Engineer: The target is a DUF4298 domain-containing protein from Chloroflexota: MTTMAVYEALKNAFANEEQLEQSLSKLLRFKLDEHHLRLRQYESELAEFEDRYGMASDVMNEKFEAGELGDAMDFFEWSGLFVLSQYLRRKIERLEKGQ

The starting nanobody, numbered sequentially along its chain, is: QVQLQESGGGLVQAGGSLRLSCTASGRTSGPYLVGWFRQAPGKEREFVATVNLFKDSTDYADSVKGRFTISRDNAKNTVYLQMNSLKPEDTAVYYCAAWVIIDDDEVPAELYWGQGTQVTVSS

The two are predicted to dock like this:
């Protein structure tokens, strides 16, 4: 069943388009709230690294990718978390703009 | 639930080549950041190389630039480290580490380490 066919079935399953729209909007808001909560968790972990090293995460990551940092173990962990947070932020932005 | 497995280590003479593999298996959408590290006896673990699979960018420690190259095979969830012009000082246990996305529809990810593979370069 195609995405359009599923959507048309949903339109027929609800009493009116307003009820369908409200339900879909609630679902989207729920997913966005989950993503925002997860992003805040990542940002808290990033803040711990930033406090430990006295450096902003974007500055750290630029230096890490340039091979300019010493002990790469913490910085590999920090970089992975930063890259993940940026990926999630872009996903949230796409979902909010695709409305 | 996810495992990283290195392979390709061994004994090689100076000037020789080896190719290491790091394969992710289990319930995963795949790695997005992979690093190679090494630890020689009596020394601290050190960075060797990294690849960011979202940006398709790579970087290398100065000691291996021009000799080592990262590549990948997305179909096999595998990242390779091609090591050319090997020197005795490259002797170490080599570890891969990877940030791996576990759930296709969510963004939970974890950092995994491989068990290590021994590379020995004789003079």
């Amino acid at each position: 069943m195609t995405t359009m066919a599923v959507y048309e079935a949903l339109k027929n399953a609800f009493a009116n388009e307003e009820q369908l729209e409200q339900s879909l909007s609630k679902l989207l808001r729920f997913k966005l709230d989950e993503h925002h909560l997860r992003l805040r968790q990542y940002e808290s972990e990033l803040a711990e690294f930033e406090d430990r090293y006295g450096m902003a995460s974007d500055v750290m990551n630029e230096k890490f990718e340039a091979g300019e940092l010493g002990d790469a173990m913490d910085f590999f962990e920090w970089s992975g978390l930063f890259v993940l947070s940026q990926y999630l932020r872009r996903k949230i932005e796409r979902l909010e703009k695709g409305q | 639930q996810v495992q990283l497995q290195e392979s390709g280590g061994g004994l090689v003479q100076a000037g020789g080549s080896l190719r290491l593999s790091c394969t992710a298996s289990g319930r995963t959408s795949g790695p997005y950041l992979v690093g190679w590290f090494r630890q020689a006896p009596g020394k601290e673990r050190e960075f060797v190389a990294t690849v960011n699979l979202f940006k398709d960018s790579t970087d290398y420690a100065d000691s291996v630039k021009g000799r080592f190259t990262i590549s990948r095979d997305n179909a096999k969830n595998t990242v390779y480290l091609q090591m050319n012009s090997l020197k005795p000082e490259d002797t170490a246990v080599y570890y891969c580490a990877a940030w791996v996305i576990i759930d296709d529809d969510e963004v939970p990810a974890e950092l995994y380490w491989g068990q290590g593979t021994q590379v020995t370069v004789s003079s």

Analyst: All structures and binding outcomes here are model predictions, not measurements.

Engineer: What does G35S do in the binder's CDR1?

Analyst: Predicted binding stays about the same. Glycine only grazes the target's Phe76, while serine rests against the ring. Elsewhere the binder gains a hydrogen bond and loses another. The starting design remains the parent, the design on which variants are built.

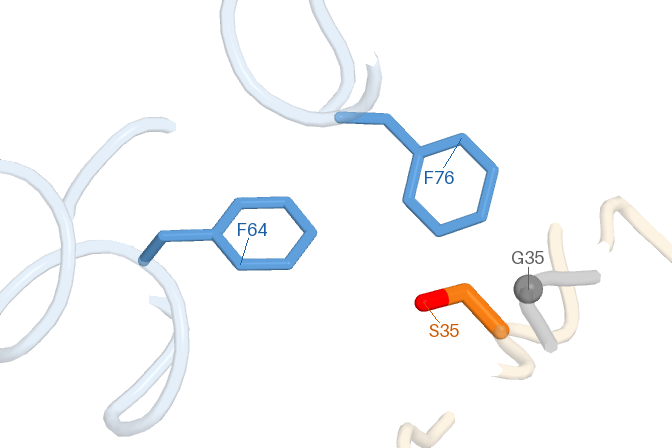
G35S near target Phe64 and Phe76, with the old side chain gray, the new one orange and target residues blue. Dashes in these pictures mark polar contacts in a single prediction; the discussion ignores those that don't recur across predictions.

Engineer: And L33I, in the same loop?

Analyst: That variant is predicted to bind worse. Leucine lies against the target's Phe76 and Ser79, and isoleucine keeps Phe76 but trades Ser79 for Val83. Both are hydrophobic, so the difference may be shape, since isoleucine branches closer to the backbone.

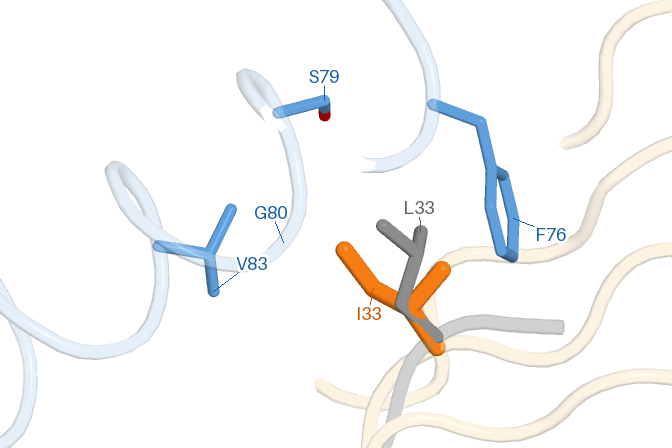
L33I beside target Phe76, Ser79, Gly80 and Val83.

Engineer: How about V107I in CDR3?

Analyst: It is about as likely to bind as the parent, by the model, and is not kept. The side chain's contact moves from the target's Leu84 to Leu88, plausibly an even exchange of hydrophobic partners.

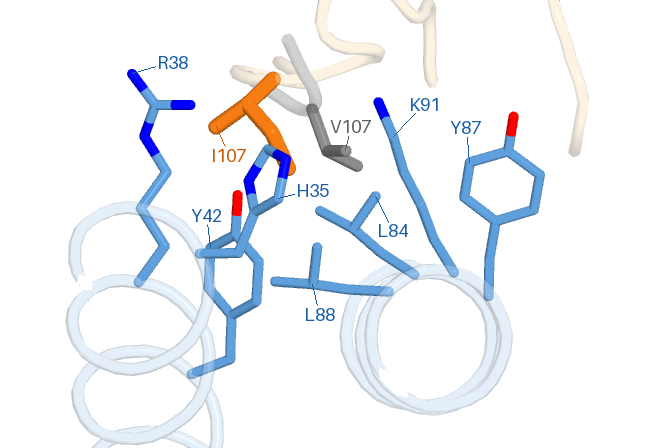
V107I with nearby target residues, including Leu84 and Leu88.

Engineer: What happens with V34P in CDR1?

Analyst: The model makes it less likely to bind. Either residue only skims the target's Phe76, but the binder's Tyr32 loses its hydrogen bond to the backbone of target Gly80 and its contacts with Val83 and Leu84. Proline restricts the backbone and may reshape the loop that positions this tyrosine.

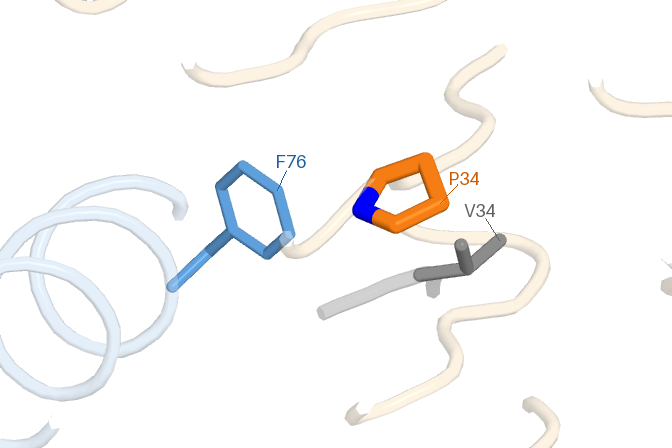
V34P near target Phe76.

Engineer: And N52F in CDR2 together with A98M in CDR3?

Analyst: The pair leaves predicted binding essentially unchanged. Phenylalanine meets the target's Phe64 and Glu65, where asparagine made only glancing contacts, and methionine finds no steady partner. Meanwhile the binder's Tyr32 loses target Leu84 and its Phe54 loses target Tyr87, so gains and losses may cancel.

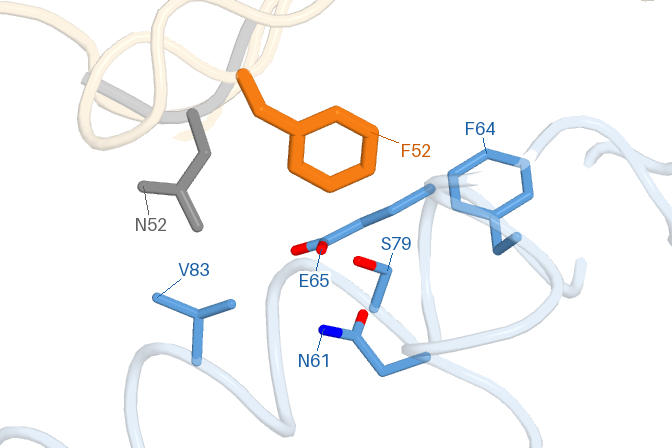
N52F with nearby target residues, including Phe64, Glu65 and Val83.

Engineer: What about G35V with the CDR3 substitution D105S?

Analyst: Predicted binding is worse. Valine reaches the target's Phe64 and Phe76, but the binder's Phe37 loses that second ring, perhaps through crowding. Serine gives up a faint contact with target Lys91. Neither substitution can be blamed alone.

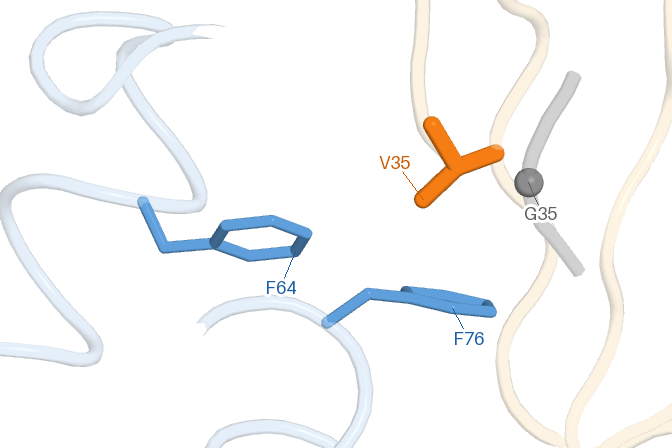
G35V beside target Phe64 and Phe76.

Engineer: How does E106G in CDR3 fare?

Analyst: The model finds no real difference, so the parent stays. Glu106 forms a salt bridge with the target's Lys31 but also sits near its negatively charged Glu34. Glycine removes both interactions, and the binder's Asp105 takes over the bridge, which may explain the tolerance.

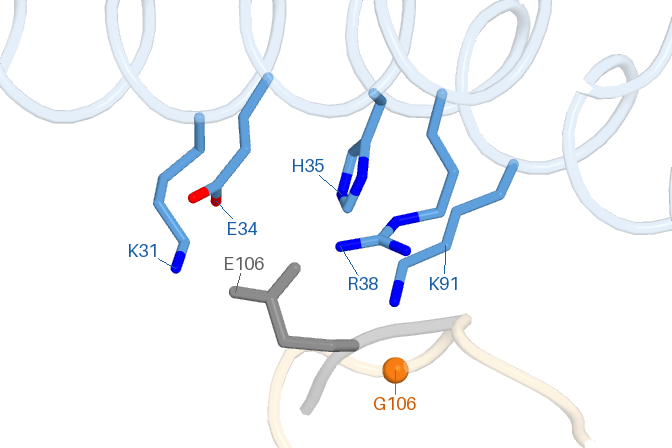
E106G with nearby target residues, including Lys31 and Glu34.

Engineer: What does L33G do in CDR1?

Analyst: It is less likely to bind, by the model. Glycine removes the side chain that lay against the target's Phe76 and Ser79. The variant cannot be placed reliably on the target, so its new contacts are unknown, but both replacements suggest that leucine's size and shape matter here.

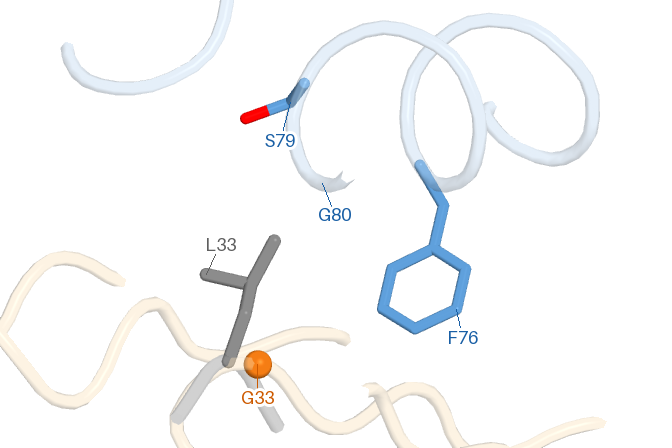
L33G near target Phe76, Ser79 and Gly80.

Engineer: And K55E in CDR2 combined with E106G?

Analyst: This variant is predicted to bind better and becomes the parent. Lys55 paired with the target's Glu65, whereas glutamate pairs with its Arg90. The binder's Asp105 again takes over target Lys31, and its framework Phe47 gains target Phe64. Since E106G alone made little difference, K55E probably contributes, though it may need the glycine alongside it.

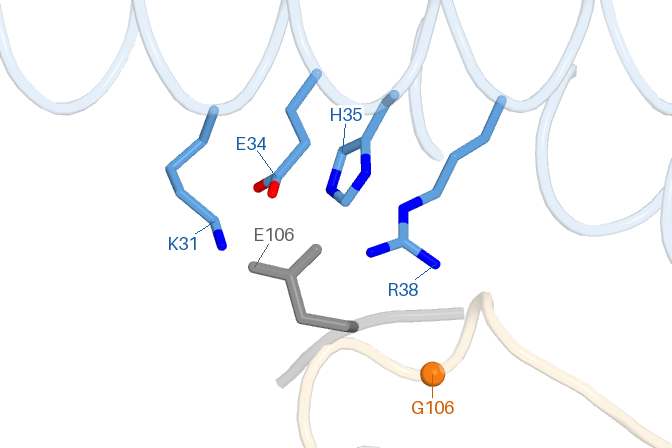
E106G near target Lys31, Glu34, His35 and Arg38.

Engineer: On that parent, what does F54V do in CDR2?

Analyst: Binding is predicted to be worse. The phenylalanine ring lies against Val83 and Tyr87 on a target helix, while valine makes no lasting contact. It seems too short to reach this hydrophobic patch.

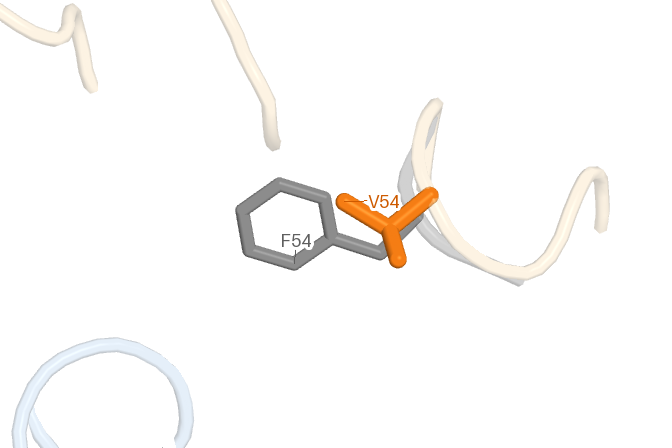
F54V, with the parent laid onto the new pose.

Engineer: And F54G?

Analyst: It too is less likely to bind, by the model. The ring's contacts vanish, the binder's Tyr32 loses target Leu84, and its Glu55 leaves target Arg90 to sit near the like-charged Glu65. The ring may help position its neighbors as well.

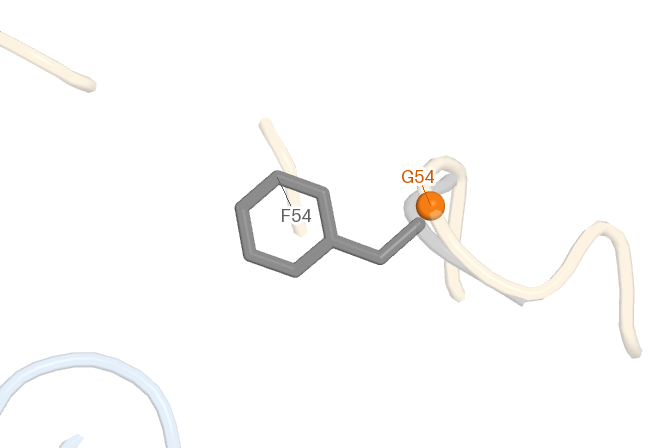
F54G, with the parent superimposed on the new pose.

Engineer: What about G35A in CDR1?

Analyst: Predicted binding is level with the parent, which stays. The added methyl group touches the target's Phe76 more fully, with no other contact changing. As with serine, a small side chain seems to fit without adding much.

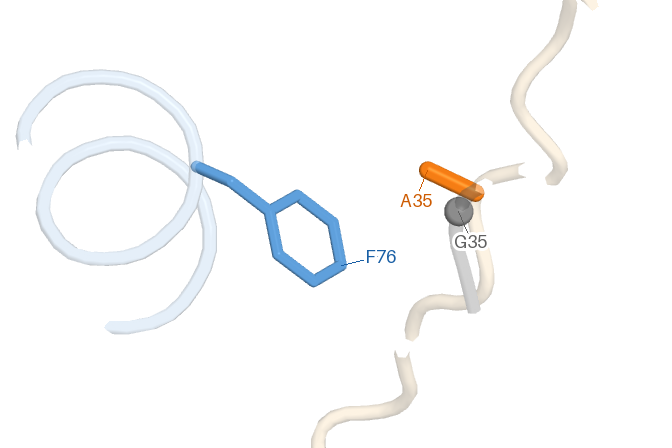
G35A beside target Phe76.

Engineer: How do F54T and D105E do together?

Analyst: They are predicted to bind worse. Threonine loses the target's Val83 and Tyr87. Glutamate keeps aspartate's charge, yet the salt bridge to target Lys31 and a backbone hydrogen bond to Lys91 both go. Losing the ring could be enough, given the other small residues at 54, but the effects are not separated.

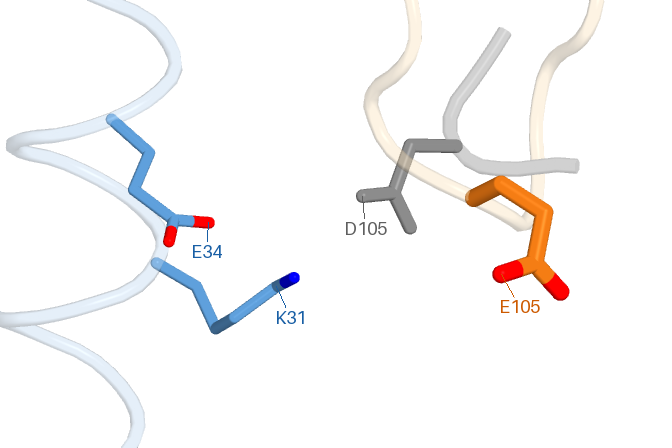
D105E near target Lys31 and Glu34.

Engineer: And N52G with D105E?

Analyst: That variant is far less likely to bind, by the model. Glu105 pairs with the target's Arg38 in place of Lys31, and the binder's Glu55 loses target Arg90. Asn52 only brushed target Val83, so any harm from glycine might come from loosening CDR2. Either substitution, or both, could be responsible.

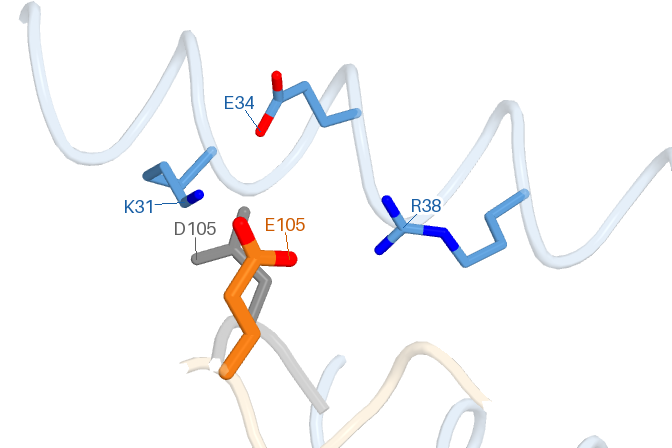
D105E near target Lys31, Glu34 and Arg38.

Engineer: What does P108R do in CDR3?

Analyst: It is predicted to bind better and is carried forward. Proline hardly reaches the target's Arg38 and Tyr42, whereas arginine lies against Arg38 despite their shared charge. The binder's Asp105 also gains target His35, and its Arg45 gains target Met73. Arginines can stack, and the added contact may outweigh the repulsion.

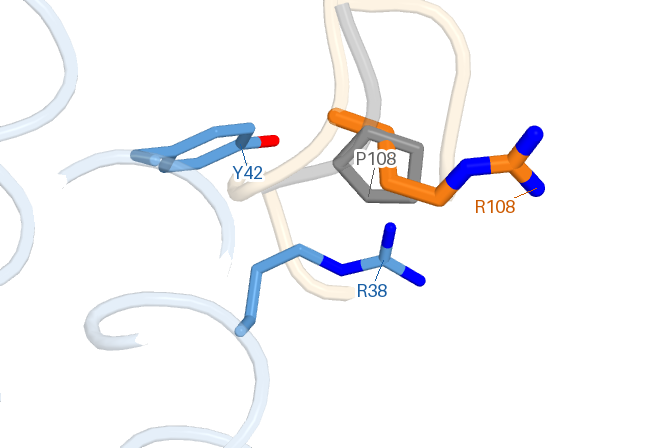
P108R beside target Arg38 and Tyr42.

Engineer: How about L53F in CDR2?

Analyst: The model makes it more likely to bind, so it becomes the parent. Neither side chain touches the target consistently, and the only new contact is between the binder's framework Trp113 and target Phe76. The contacts offer no clear explanation.

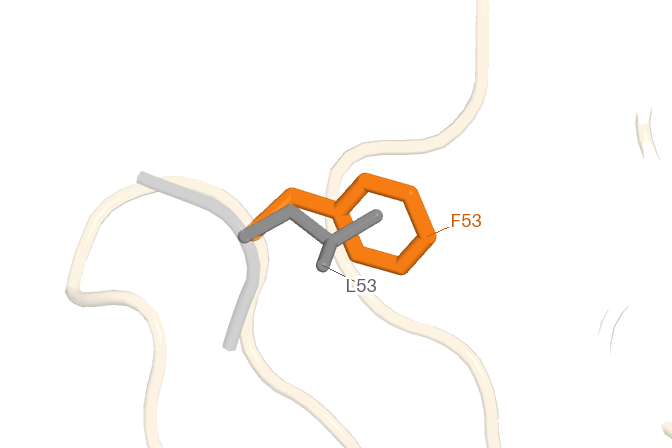
L53F, with no target residue close enough to be drawn.

Engineer: What happens with Y32R in CDR1 plus N52Q?

Analyst: Predicted binding is far worse. Tyrosine hydrogen-bonds to the backbone of the target's Gly80 and covers Gly80, Val83 and Leu84, while arginine keeps only Leu84. Glutamine settles against target Val83, but the binder's Phe37 and Phe47 lose target Phe64. A helical glycine leaves room for a flat ring, so losing tyrosine is a plausible cause, though N52Q may contribute.

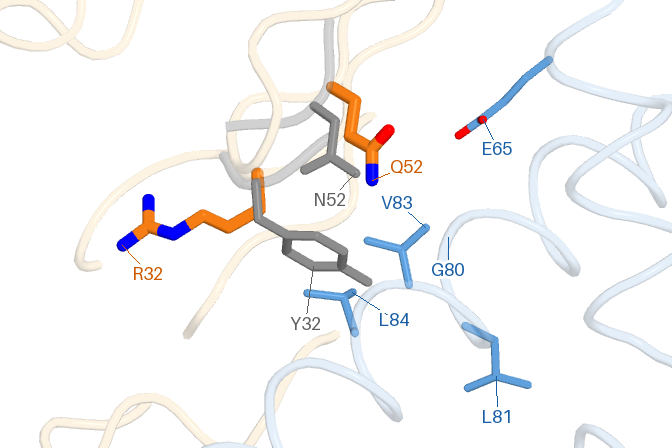
Y32R and N52Q with nearby target residues, including Gly80, Val83 and Leu84.

Engineer: And F54Y in CDR2?

Analyst: It is predicted to bind about as well as the parent and is not adopted. Tyrosine keeps the target's Val83 and Tyr87, though not Leu84. Set beside valine and glycine, this suggests that the aromatic ring matters and the hydroxyl adds little.

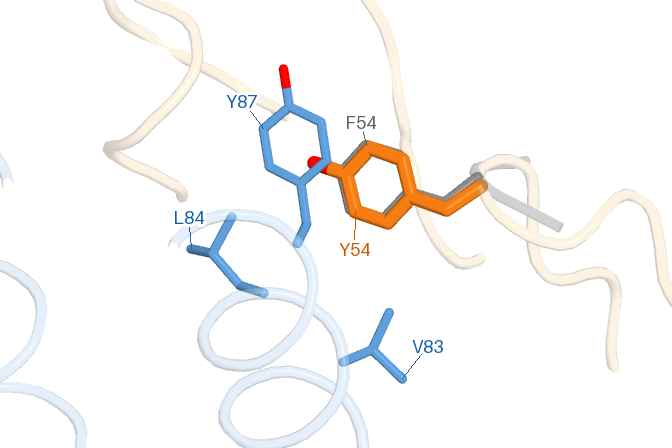
F54Y beside target Val83, Leu84 and Tyr87.

Engineer: What does L33I do on the current parent?

Analyst: Once again it is less likely to bind, by the model. Isoleucine keeps the target's Phe76 and adds Val83, but the binder's Phe37, Phe47 and Phe54 lose target Phe64, Gly67 and Leu84, respectively. Its branching may disturb the surrounding fit.

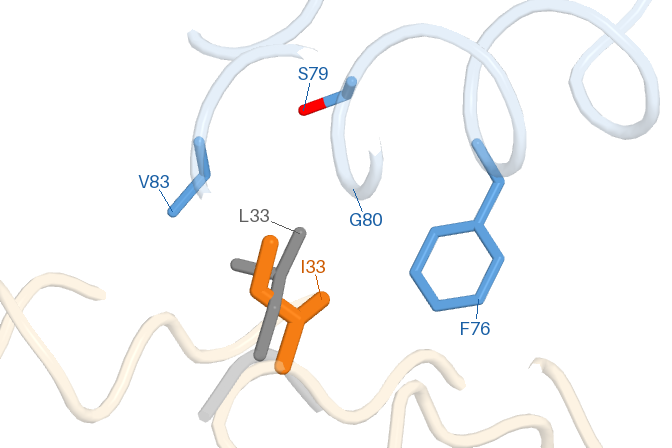
L33I near target Phe76, Ser79, Gly80 and Val83.

Engineer: Which design comes out best overall?

Analyst: The one carrying L53F, K55E, E106G and P108R, which is predicted to bind far better than the start, with a confidently modelled interface: QVQLQESGGGLVQAGGSLRLSCTASGRTSGPYLVGWFRQAPGKEREFVATVNFFEDSTDYADSVKGRFTISRDNAKNTVYLQMNSLKPEDTAVYYCAAWVIIDDDGVRAELYWGQGTQVTVSS

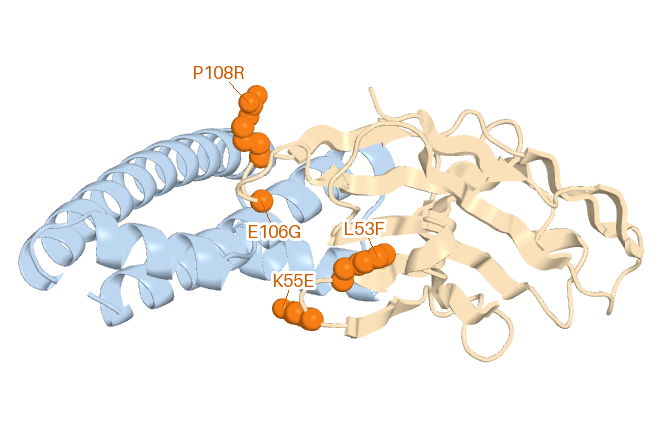
The final complex, with the target pale blue, the binder pale orange and side chains that differ from the start as orange spheres.

Engineer: What does this target want from a binder?

Analyst: The predictions favor a broad hydrophobic, largely aromatic face against its helices. That means tyrosine at binder position 32 over target Gly80, leucine at 33 against target Phe76, and phenylalanine or tyrosine at 54 against target Val83 and Tyr87. The binder's Phe37, Ala97, Trp99, Leu111 and Trp113 also surround target Phe76, and its Phe47 meets target Phe64, although no variant tests them.

Near the target's charged residues, the model favors a binder with Asp105 reaching target Lys31, Arg108 against target Arg38, and Glu55 combined with Gly106, even though the Glu55 salt bridge is not among the final contacts. It also prefers phenylalanine at 53, for unclear reasons.

The predictions argue against small residues at binder position 54, isoleucine or glycine at 33, and proline at 34. Valine at 35, arginine at 32, glycine or glutamine at 52 and replacements of Asp105 also deserve caution, though each appears only in paired substitutions.